# Side chains at the interface of a helical minibinder

The starting design is an 89-residue minibinder that rests two of its helices against an alginate biosynthesis regulatory protein from the Bacteroidota/Chlorobiota group. All structures and binding effects here are computed, not measured, and may be mistaken.

The target, possibly one domain of the full protein: MPMRCLVVDDEPLARERLRALLDEADEDVEVVAEAEGGKEAVSLIHDREPSVVFLDVQMPVLGGFDVVDLLPEPGQRPHIVFVTAYDEYAIQAFEARALDYLTKPVRLERLNKTLGRVQDALANDDAREQENLDDLRDSRQDQALKRLTVHVGHRLRVVPLEEVRWIEADEGFVFAHTEGGRYRTDFTLEELESRLPPTRFVRVHRSTIVNLDAAYELVPEPAGTATLRLQDGTEVKVARRRTDDVRSAIGG

The starting binder: SDEEALRAIDEILEDAPDEMVRFLRAMQRLAKRLIGIEAYLEFLRQLEDSGKLDQAEALYRNGRTYEAWRLILREFFAFLAEEEARRAQ

On binder helix 2, Phe23, Met27 and Leu30 gather around the target's Leu70, while Arg22 and Arg33 form salt bridges with target Glu73 and Asp66. On helix 5, Trp69 lies against target Ile45, His46, Leu71 and Pro72, and the binder's Leu73 and Phe77 cover target Val42. Each mutant is made from, and compared with, the best design so far, called the template.

1. Does I12W+L30S improve or worsen binding? Neither; it is predicted to be neutral, so the template stays. Binder position 12 has no steady contact either way. Ser30 trades leucine's hydrophobic contacts with target Leu62 and Leu70 for a hydrogen bond to target Asp66. The pose shifts and binder Leu34 reaches target Val61 and Leu62, so gains may offset losses.

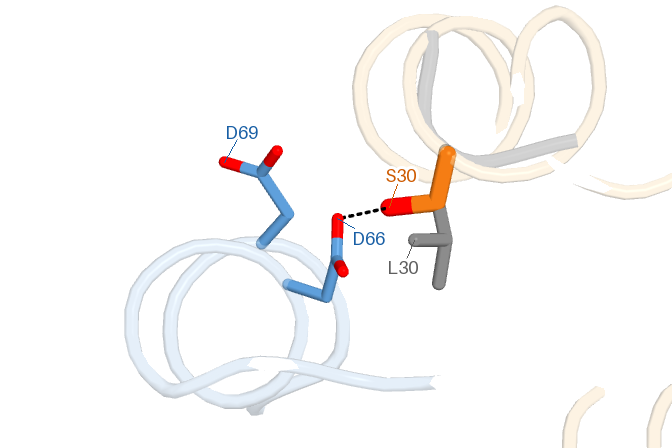
L30S near target Asp66 and Asp69, with the old binder overlaid on the new pose, the old side chain gray, the new one orange and target residues blue. These views use one predicted model apiece and draw its polar contacts as dashes; the text counts only contacts that most of the models share.

2. Does E48D+R61H make the binder stickier? No, it is modelled as about equally sticky. Binder position 48 makes no lasting contact, and position 61 merely goes from grazing target Glu193 to grazing Arg242. Neither change is kept.

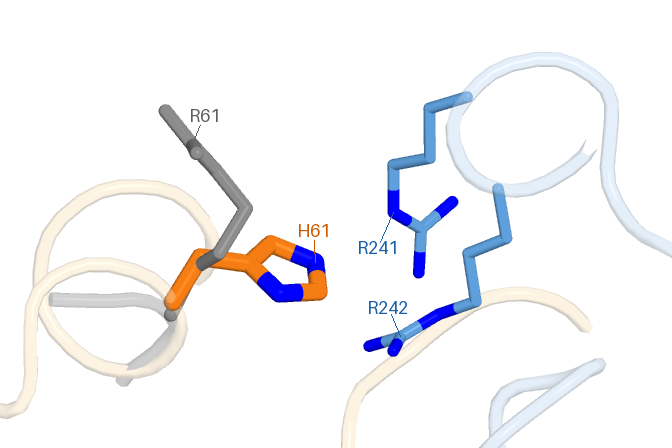
R61H near target Arg241 and Arg242, with the old binder overlaid on the new pose.

3. Does P17H make this a weaker binder? Not weaker, just equivalent in the prediction, and the template stands. The binder's loop residue Pro17 only brushes target Glu190. The mutant cannot be placed reliably, so its contacts offer no explanation.

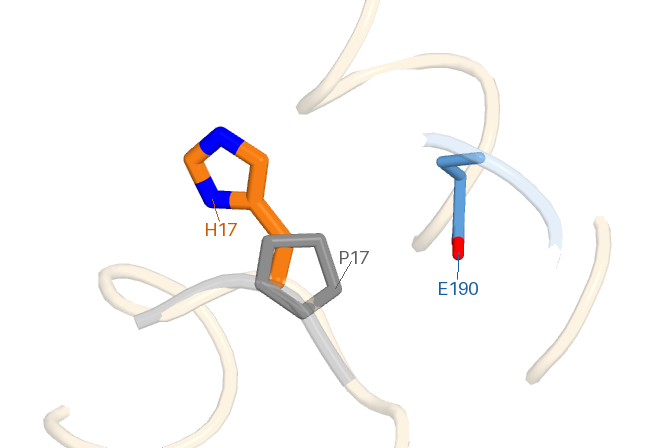
P17H near target Glu190, with the mutant overlaid on the earlier pose.

4. Is A26R tolerated without loss of affinity? Yes, and predicted affinity even improves greatly. Binder Ala26 simply touches target Asp69. Arginine keeps that contact, hydrogen-bonds to the backbone of target Asp69 and Leu71, and forms a salt bridge with Glu73. Its long reach and positive, hydrogen-donating tip appear well matched to this acidic patch. This mutant becomes the template.

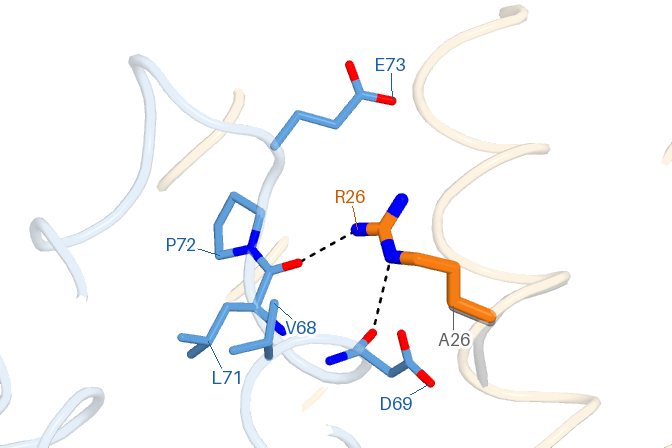
A26R with target Val68, Asp69, Leu71, Pro72 and Glu73, the old binder overlaid on the new pose.

5. What does F23L do to binding strength? Computed strength falls sharply. Binder Phe23 sits against target Leu70, whereas leucine only skims that residue and its neighbours. Binder Met27 also loses its hold on Leu70, suggesting that the broad ring helps seat this stretch of helix. Phe23 stays.

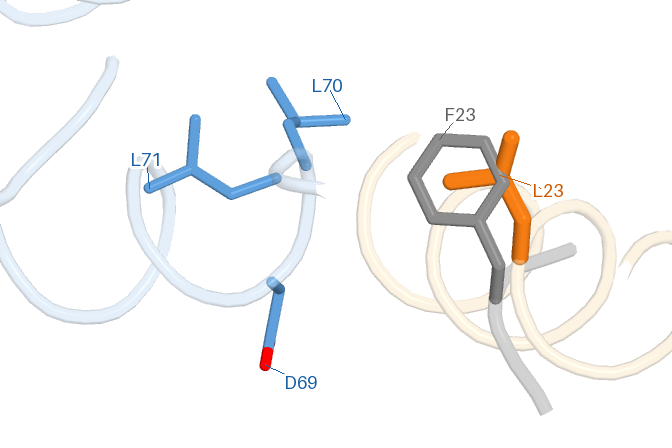
F23L with target Asp69, Leu70 and Leu71.

6. Is R70N+L73I a gain-of-affinity change? Yes, predicted affinity improves. Binder Asn70 touches target His46, as the arginine does. Ile73 keeps target Val42 and adds target Leu70, and binder Trp69 now reaches Val42 too. Better hydrophobic packing is a plausible cause, though neither change is tested alone. Both enter the template.

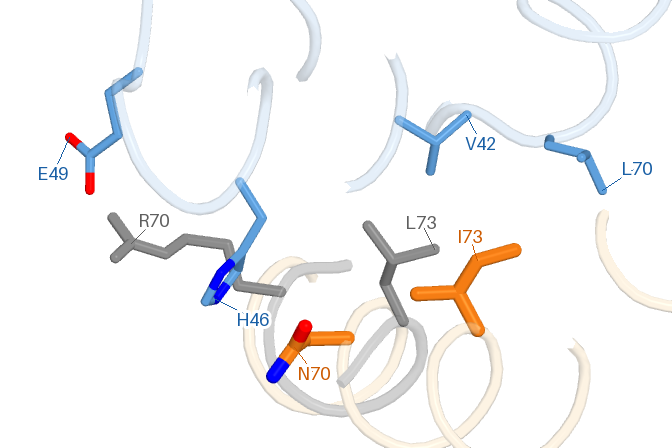
R70N+L73I with target Val42, His46, Glu49 and Leu70.

7. Does D15E+W69M improve or worsen binding? It worsens predicted binding and is set aside. Binder position 15 keeps its salt bridge to target Arg241. Met69 still meets target Leu71 and Pro72, but lacks tryptophan's contacts with Val42 and His46 and its hydrogen bond to the Leu70 backbone. Losing the large indole ring and its NH donor is the likelier cause, although the pairing leaves that open.

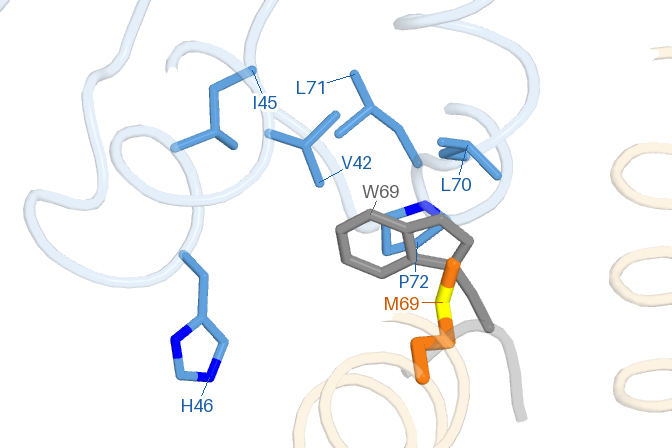
W69M with target Val42, Ile45, His46, Leu70, Leu71 and Pro72.

8. Does L13E+R26K make the binder stickier? No, it is expected to be far less sticky, and the template holds. Binder residue 13 keeps its backbone hydrogen bond to target Arg206. Lys26 touches target Asp69 but loses arginine's backbone hydrogen bonds and the bridge to Glu73. Positive charge alone seems insufficient here, though Glu13 may share the blame.

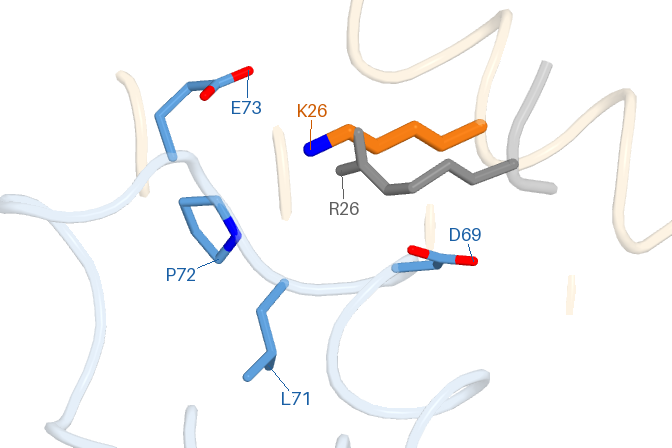
R26K with target Asp69, Leu71, Pro72 and Glu73.

9. Does L30V make this a weaker binder? Not weaker; it is predicted to be stronger, and joins the template. Binder Val30 gives up target Leu62 but keeps Asp66 and Leu70, while binder Leu34 settles onto target Val61 and Leu62. A shorter side chain may let Leu34 approach, as also happens in the Ser30 mutant, but valine preserves the hydrophobic contact with Leu70 that serine loses.

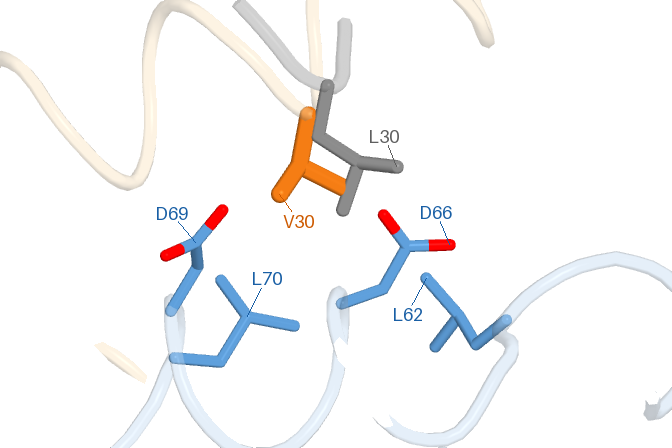
L30V with target Leu62, Asp66, Asp69 and Leu70.

10. Is E57D tolerated without loss of affinity? Yes, with computed affinity about unchanged. On binder helix 4, neither acid makes a steady contact with the target, so the shortening probably matters little. The template keeps Glu57.

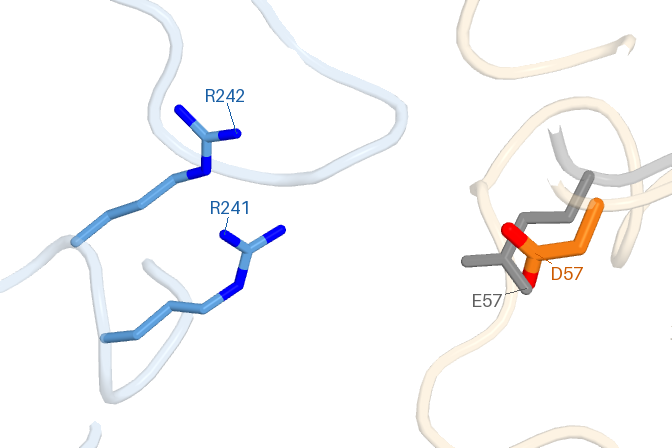
E57D with target Arg241 and Arg242.

11. How does L13P+Y66Q affect binding strength? Modelled strength is essentially unaffected. Binder residue 13 grazes target Arg206 either way. Tyr66 touches target His46 and hydrogen-bonds to the Ile45 backbone, whereas Gln66 bonds to the backbone of target Gln76. One polar contact may stand in for another, and neither change is carried forward.

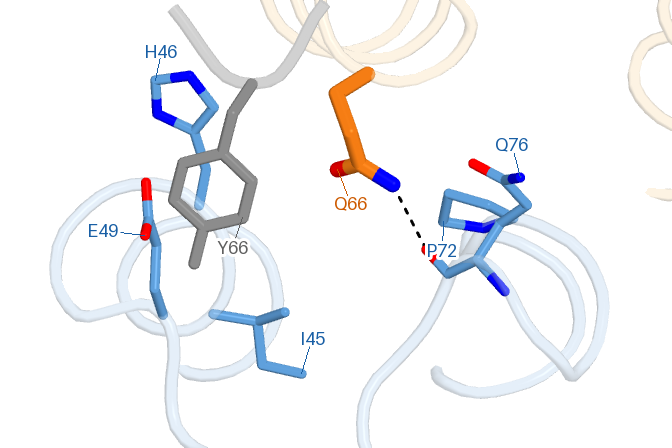
Y66Q with target Ile45, His46, Glu49, Pro72 and Gln76.

12. Is L13Q+W69F a gain-of-affinity change? No, it reduces predicted affinity and is dropped. Binder Gln13 loses only a faint contact with target Arg206. Phe69 retains just target Pro72 from tryptophan's contacts and cannot donate the hydrogen bond to the Leu70 backbone. As with methionine, this points to the missing indole, without isolating it.

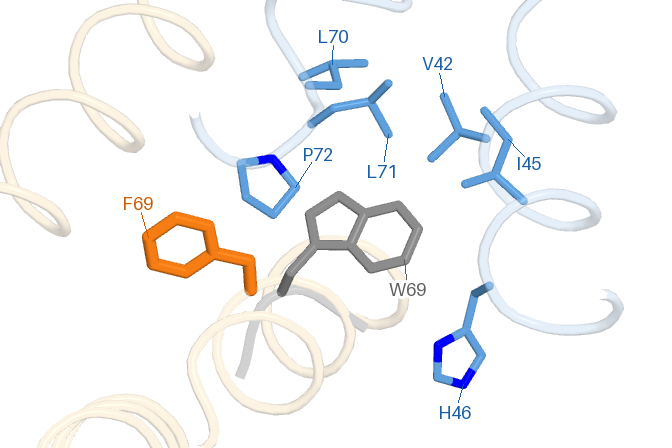
W69F with target Val42, Ile45, His46, Leu70, Leu71 and Pro72.

13. Does E14Q improve or worsen binding? Neither; it looks neutral in the prediction. Glu14, on binder helix 1, hardly reaches target Arg206, and glutamine makes no lasting contact, so the charge apparently contributes little. The template is unchanged.

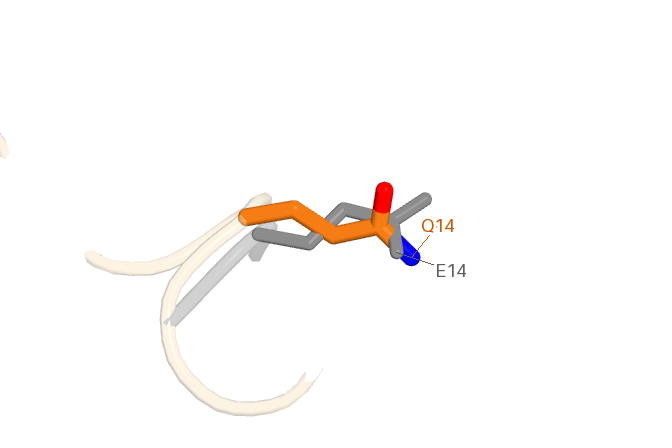
E14Q with the old binder overlaid on the new pose and no target residue near enough to draw.

14. Does L34P make the binder stickier? No, it is modelled as less sticky. Proline loses binder Leu34's hydrophobic contacts with target Val61 and Leu62 and, lacking a backbone NH, may also disturb helix 2. Leu34 stays.

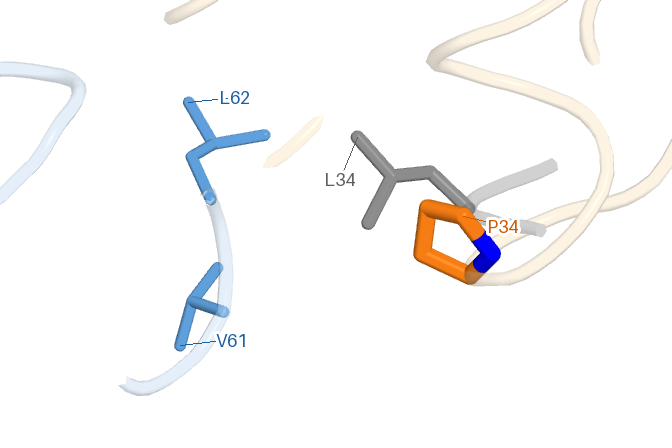
L34P with target Val61 and Leu62.

15. Does Y66H make this a weaker binder? Not weaker, just equivalent by prediction, so Tyr66 remains. Like glutamine, binder His66 exchanges the contacts with target Ile45 and His46 for a hydrogen bond to the Gln76 backbone. Binder Trp69 slips off target Val42 at no evident cost.

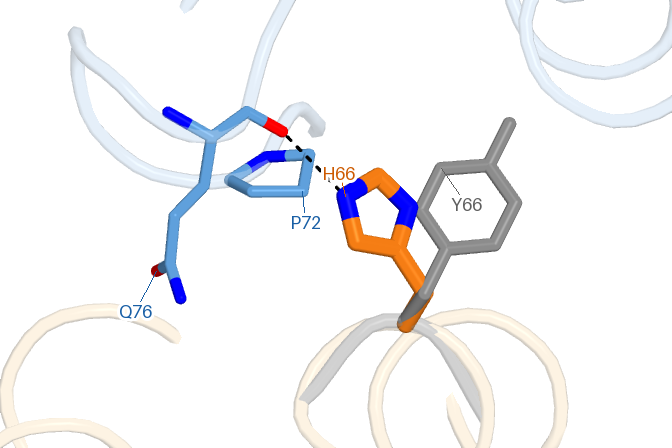
Y66H near target Pro72 and Gln76, with the old binder overlaid on the new pose.

The best design in the series carries A26R+L30V+R70N+L73I. It is predicted to bind far better than the start, with a confidently modelled interface.

Its sequence: SDEEALRAIDEILEDAPDEMVRFLRRMQRVAKRLIGIEAYLEFLRQLEDSGKLDQAEALYRNGRTYEAWNLIIREFFAFLAEEEARRAQ

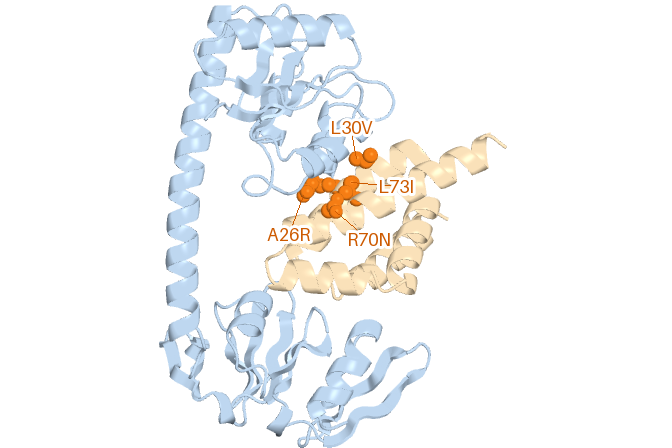
The final complex, with the target pale blue, the binder pale orange and the side chains that differ from the start as orange spheres.

Against this target, the predictions favor a hydrophobic cluster around target Leu70 and Val42, edged with arginines. On binder helix 2, that means an aromatic Phe23 beside Met27, a compact Val30, and Leu34 to cover target Val61 and Leu62. Binder Arg26 brings the largest predicted gain, engaging both the target's backbone and its Glu73, while binder Arg22, Arg29 and Arg33 pair with target Glu73, Asp69 and Asp66.

On binder helix 5, they favor Trp69, with its broad ring and hydrogen bond, and Asn70 together with Ile73. Position 66 accepts tyrosine, glutamine or histidine, all able to hydrogen-bond, and the changes tried at peripheral positions 14, 17, 48, 57 and 61 make little difference. The binder changes to avoid are leucine at 23, proline at 34 and, judging from paired changes, lysine at 26 or a smaller replacement for Trp69.